# A helical minibinder against a LAGLIDADG homing endonuclease domain

The binder covered a patch built around one short helix of the target and the loops beside it. Small and hydrophobic side chains lined the helix, a tyrosine and a leucine followed in the next loop, and a separate loop supplied a methionine and some exposed backbone. Lysines and arginines, with an occasional acidic residue, bordered the patch. The target was a LAGLIDADG domain-containing homing endonuclease protein from Candidatus Omnitrophota, and the binder was an 83-residue minibinder.

Target sequence: MFDDGQGDLFLSKEKQLLKWCRQKGVFSKAEVISFGTKNYYLRADRTVRDFVRQGIARKIGKDECMRRNLKGKMAWYEFVKIL

Starting binder sequence: MSEKEKKLKKILKILKELVKNLKEIANELDDDDDIKEIIKAAEETADAAEKRPKPPTPKEIIMLAAFIIKILKLLLEDDDDDD

All structures and binding effects here are model predictions, and experiments might show something different.

In the starting design, the binder's helix 2 lay across target A30, I33, S34, T37, K38 and M74. Helix 3 faced target Y40 and L42 and reached D45, while an acidic C-terminal tail approached target K29 and R49. Each round was compared with the parent sequence, the best design up to that point.

## The acidic tail and the start of helix 2

Round 1 made D82I in the binder's tail and left predicted binding about the same. The aspartate had only grazed target K29, K59 and A75. The isoleucine grazed K29 alone, and the backbone of binder D80 gained a hydrogen bond to that lysine. With so little contact either way, the charge at position 82 seemed dispensable. The parent sequence was kept.

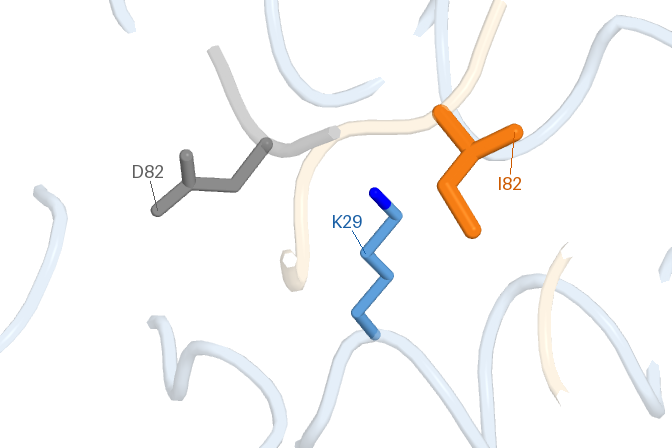
D82I near target K29, with the old binder laid onto the new pose, the old side chain in gray, the new one in orange and the target in blue. These views use one predicted model apiece and draw its polar contacts as dashes; the text goes by what most predictions agree on, which may be fewer bonds.

D34Y, in round 2, underperformed in silico. Binder D34, early in helix 2, had packed against target A30 and M74 and hydrogen-bonded to the backbone of K73 and M74. The tyrosine variant could not be placed confidently on the target. A short carboxylate is well suited to accepting hydrogen bonds from a loop's backbone, and a large ring probably could not reproduce that geometry. D34 stayed.

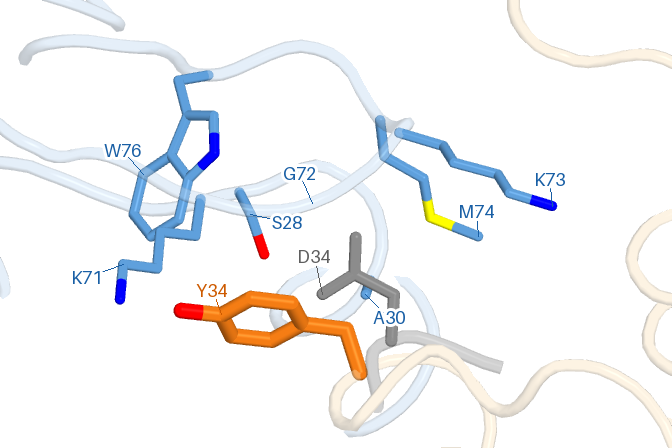
D34Y with target A30 and the loop from K71 to M74.

## Helix 3 near target L42, and peripheral positions

In round 3, F67M was predicted to strengthen binding. The phenylalanine, on helix 3, had rested against target G36, T37, Y40 and L42. Methionine kept T37 and L42, gave up G36 and Y40, and reached Y41. Its flexible, unbranched chain may have followed this uneven surface better than a rigid ring. The variant became the parent sequence.

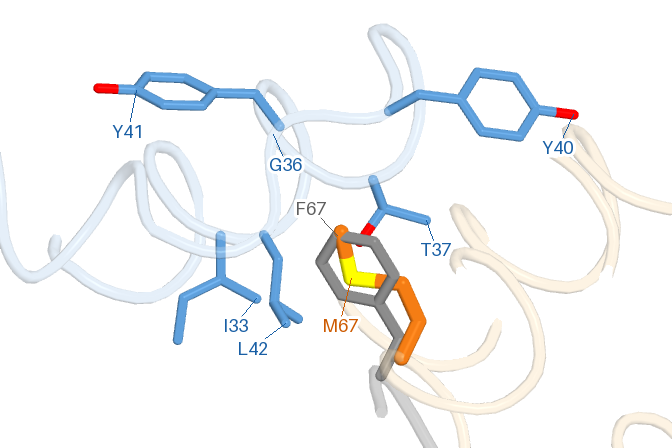
F67M among target G36, T37, Y40, Y41 and L42.

Round 4 tried the neighbouring A66M, and the modelled interaction hardly changed. Alanine and methionine both packed against target L42. The longer side chain found no new partner, which suggested spare room here but little to gain by filling it. A66 was retained.

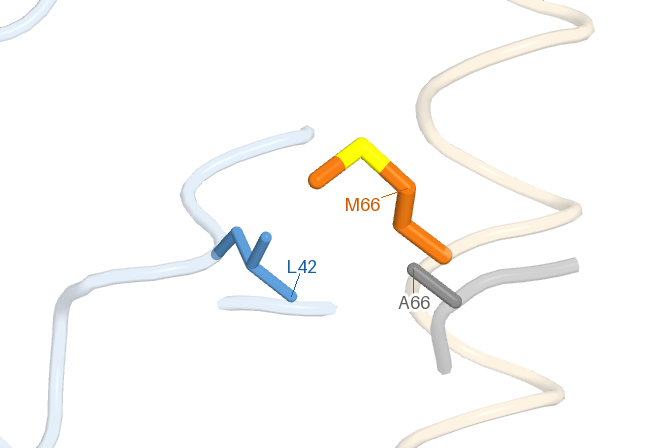
A66M beside target L42.

N27K followed in round 5 and was predicted to be harmless. Neither side chain at this helix 1 position made lasting contact with the target. Binder M67 lost its packing against target L42 in this model, with no evident cost. The mutation was not carried forward.

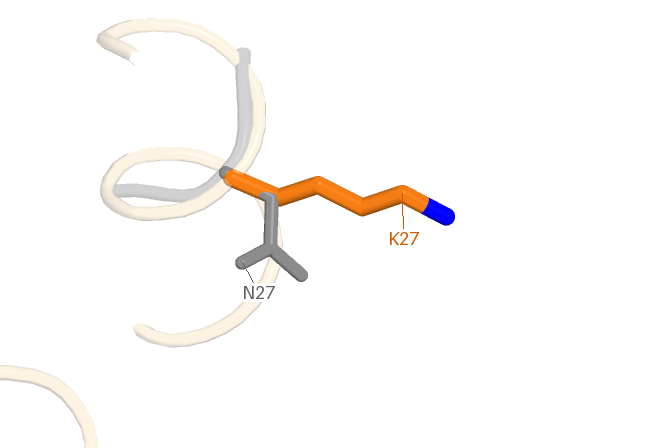
N27K on the binder, with no target residue close enough to be drawn.

With A42S in round 6, the modelled interaction got weaker. Both alanine and serine at this helix 2 position only brushed target T37, so the contacts did not explain the loss. Serine is more polar and less favorable in a helix, and may have unsettled the binder itself. The parent sequence kept its alanine.

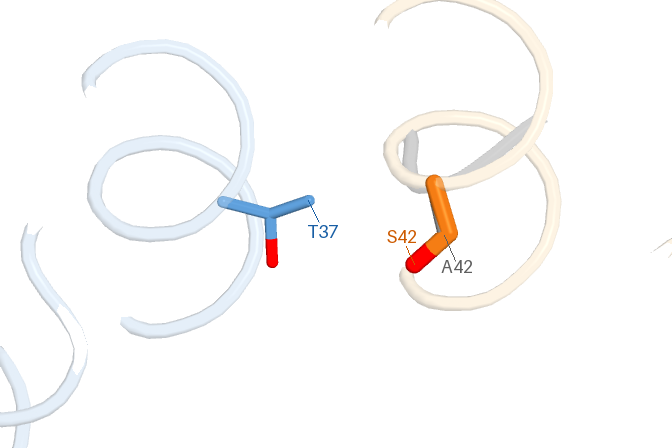
Binder mutation A42S next to target T37.

## Around target A30, E31 and M74

Round 7 combined D34A with M63L and underperformed badly in silico. Binder D34 had held the backbone of target K73 and M74, while binder M63 on helix 3 had packed against target Y40 and L42. The variant had no reliable modelled pose. Alanine cannot make the aspartate's side-chain hydrogen bonds, but the branched leucine might also have fitted poorly, and the two effects could not be separated. Both mutations were discarded.

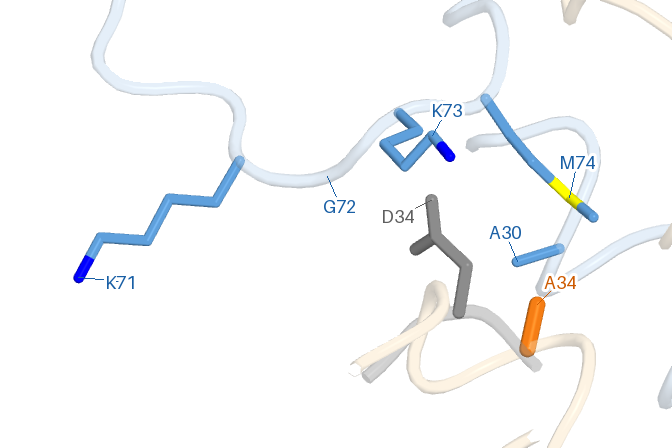
D34A facing target A30, K73 and M74.

Round 8 introduced E37Q, which outperformed the parent sequence in silico. Binder E37 on helix 2 had sat close to target E31, putting negative charges side by side. Glutamine, similar in size but neutral, lightly touched target A30, E31 and S34. In the tail, binder D81 also formed a salt bridge with target K29. Relief of charge repulsion was the likeliest explanation, and Q37 joined M67 in the parent sequence.

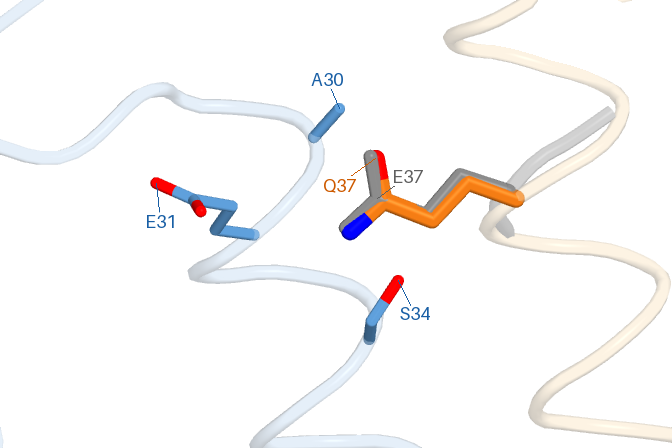
Binder mutation E37Q near target A30, E31 and S34.

D34I, in round 9, was predicted to weaken binding sharply. The aspartate's contacts with target A30, K73 and M74 gave way to an uncertain placement of the binder. Isoleucine might seem a good partner for alanine and methionine, but it offers nothing to exposed backbone amides. As with tyrosine, the result suggested that hydrophobic bulk could not replace the polar contact. The parent sequence was unchanged.

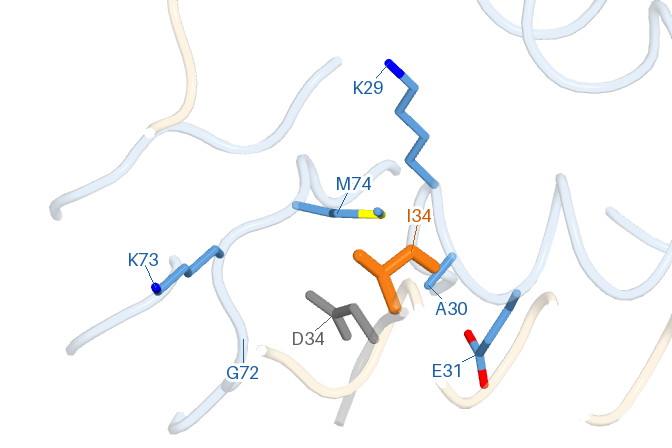
D34I, with the variant laid onto the earlier design's pose, beside target A30, K73 and M74.

## Around target T37, L42 and D45

Round 10 paired I35E with K70R, a combination predicted to be harmful. Binder I35 on helix 2 had just reached target M74, whereas the glutamate made no consistent contact. On helix 3, arginine kept the lysine's salt bridge with target D45, but lost the packing on I33 and came near the positive charge of K29. Binder Q37 gained packing against target E31. Either the loss of hydrophobic contact or the new repulsion could have contributed, and neither mutation was adopted.

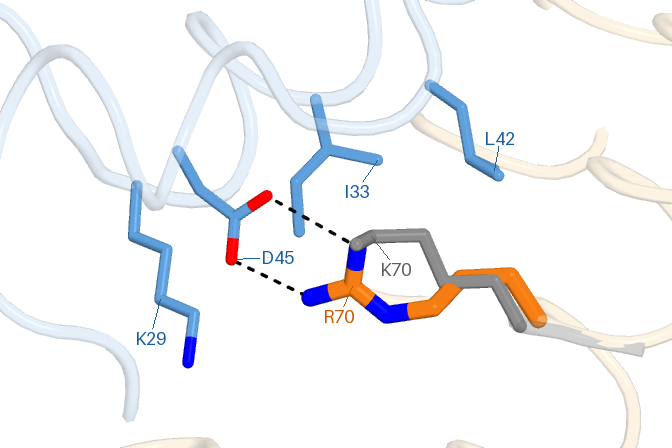
K70R with target K29, I33, L42 and D45.

In round 11, M63H together with K70R made the modelled interaction stronger. Binder M63 had packed against target Y40, Y41 and L42. Histidine kept Y40 and L42, packed against T37 and hydrogen-bonded to the T37 backbone, as a ring with both a flat face and polar nitrogens can. This time R70 preserved both the I33 packing and the D45 salt bridge, and added a hydrogen bond to the backbone of target L42, despite lying near the like charges of K29 and R43.

Elsewhere, binder L64 lost contact with target Y40, and binder D81 moved its salt bridge from target K29 to R46, coming close to D45. The new backbone hydrogen bonds plausibly outweighed the repulsions. K70R had now appeared in pairs with opposite outcomes, and neither it nor M63H had been tried alone, so the credit belonged to the pair. Both entered the parent sequence.

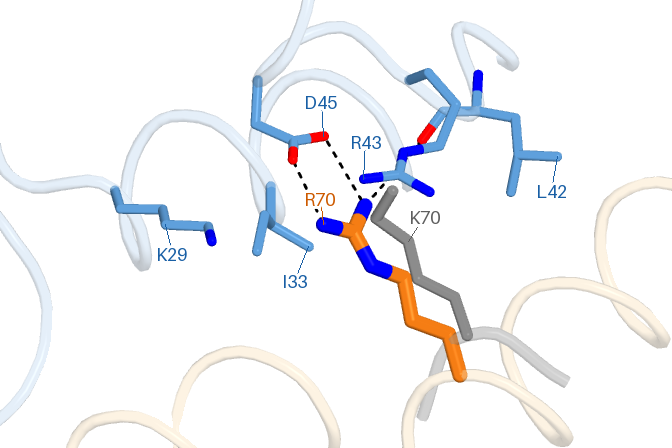
K70R amid target K29, I33, L42, R43 and D45.

Round 12 made M67L, and the modelled interaction became much weaker. Methionine had spanned target T37 and L42, but leucine packed only against T37. The salt bridge from binder D81 to target R46 also disappeared. Since methionine had also outperformed phenylalanine, the site appeared to favor a slender, flexible chain over a branch or a ring. The lost L42 contact alone was a doubtful explanation, because it had also vanished harmlessly in round 5. M67 remained.

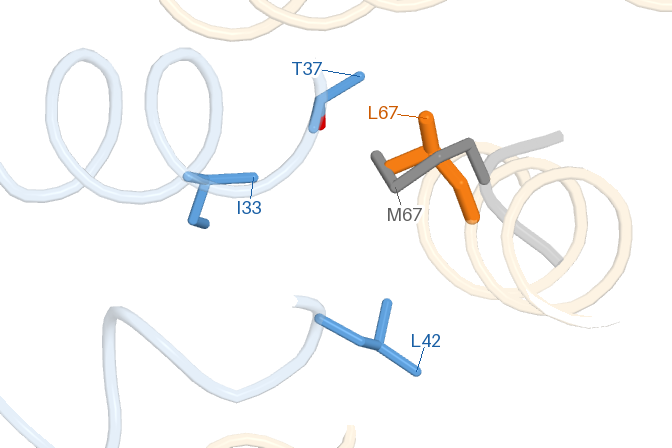
M67L near target I33, T37 and L42.

## Along helix 2 and across to helix 3

A41I and E44N, made together in round 13, were predicted to be very harmful. Binder A41 had nestled against target S34, T37 and K38, and binder E44 had formed a salt bridge with K38. No convincing pose emerged for the variant. Isoleucine may have crowded the close approach of the two helices, while asparagine removed the charge that paired with the lysine. Their separate shares were unknown, and neither was kept.

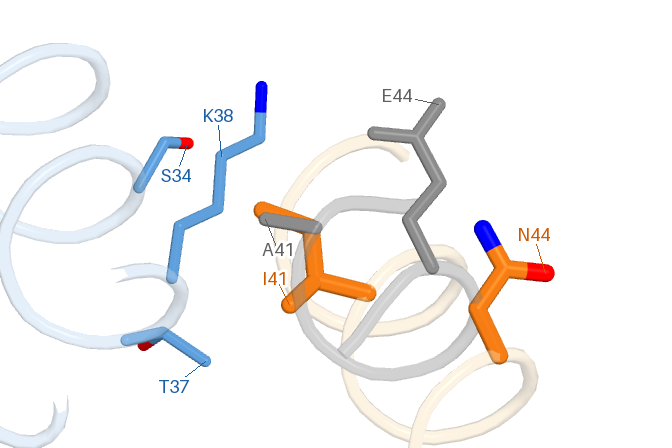
A41I and E44N opposite target S34, T37 and K38.

In round 14, D34W fell far short of the parent sequence in silico. Where aspartate had fitted against target A30 and bonded to the K73 and M74 backbone, tryptophan left the binder without a dependable placement. Small, branched and aromatic replacements had all given this uncertainty, although alanine was tried only in a pair. That pointed to the missing carboxylate more than to size alone. D34 was again retained.

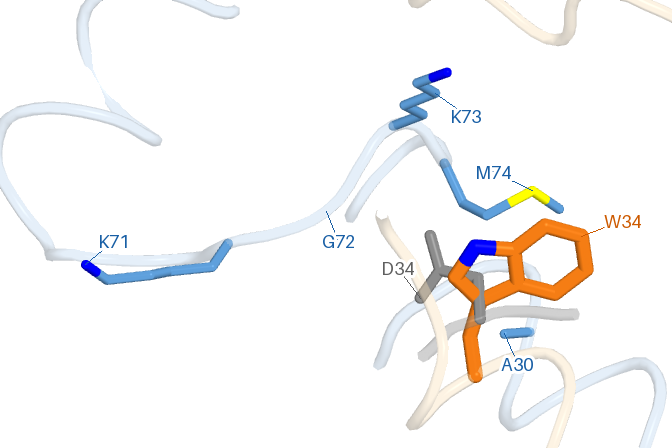
D34W against target A30 and residues K71 to M74.

Round 15 tried D32S, with no appreciable effect on predicted binding. Binder D32, in the loop before helix 2, had made only glancing contact with target K73, and serine made none that persisted. Although close in sequence to D34, this aspartate apparently contributed little. The parent sequence stayed as it was.

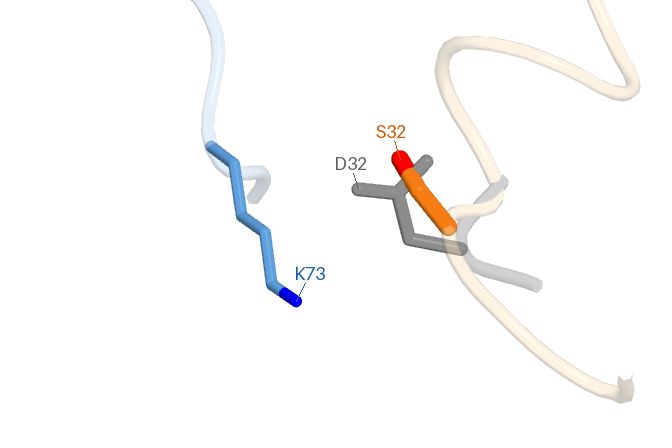
D32S near target K73.

R70I, in round 16, was predicted to weaken binding greatly. The arginine had packed against target I33, hydrogen-bonded to the L42 backbone and formed a salt bridge with D45. Isoleucine merely skimmed L42, and binder D81 lost its bridge to target R46. Removing the positive charge near target K29 and R43 evidently did not compensate. The position seemed to need the reach and charge that lysine and arginine share, and R70 was kept.

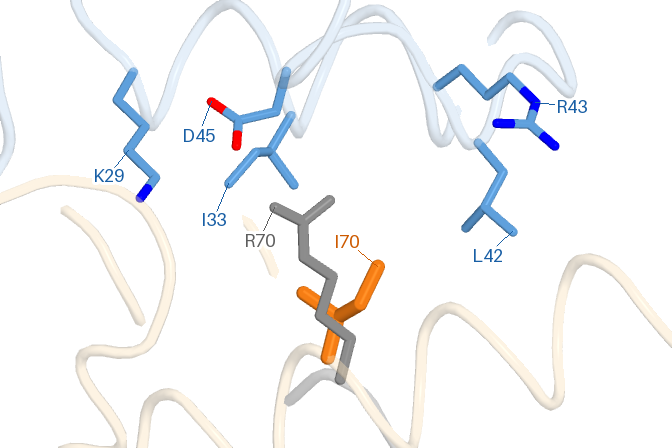
R70I with target K29, I33, L42, R43 and D45.

## The whole interface

The best design was the one from round 11, carrying E37Q, M63H, F67M and K70R. It far outperformed the starting design in silico, and its interface was predicted with confidence.

Final binder sequence: MSEKEKKLKKILKILKELVKNLKEIANELDDDDDIKQIIKAAEETADAAEKRPKPPTPKEIIHLAAMIIRILKLLLEDDDDDD

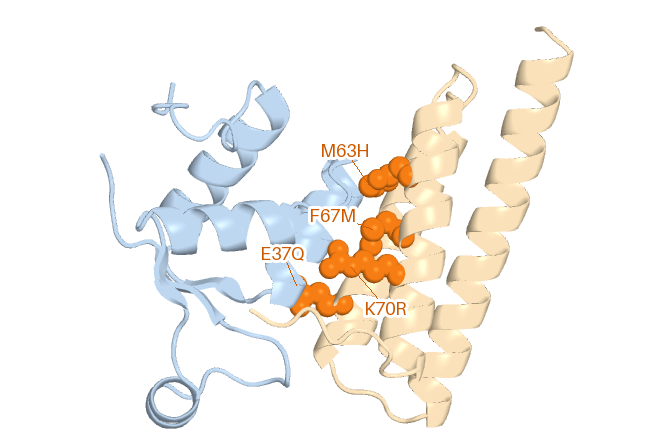
The final complex, with the target in pale blue, the binder in pale orange and the side chains that differ from the start as orange spheres.

On helix 2, the predictions favored aspartate at binder position 34, bonded to the backbone of target K73 and M74, and a neutral glutamine at position 37 near target E31. They favored keeping alanine at position 42, along with the small A41 and acidic E44 facing target K38, although those two were only changed together.

On helix 3, they favored a flexible methionine at position 67 over target T37 and L42, and a long, positive side chain at position 70 reaching target D45. The preferred pairing was R70 with H63, each hydrogen-bonded to target backbone. Binder I38 and L74 against target M74, and binder T45 and E60 against target Y40, completed the packing but were never varied. Binder D81, also untested, ended among target R43, R46 and R49, though its partners shifted between models. The changes tried at binder positions 27, 32, 66 and 82 made little predicted difference.

The choices to avoid, according to the predictions, were hydrophobic or aromatic replacements for binder D34, a negative charge beside target E31, a branched or aromatic side chain at binder position 67, and a short, uncharged one at position 70.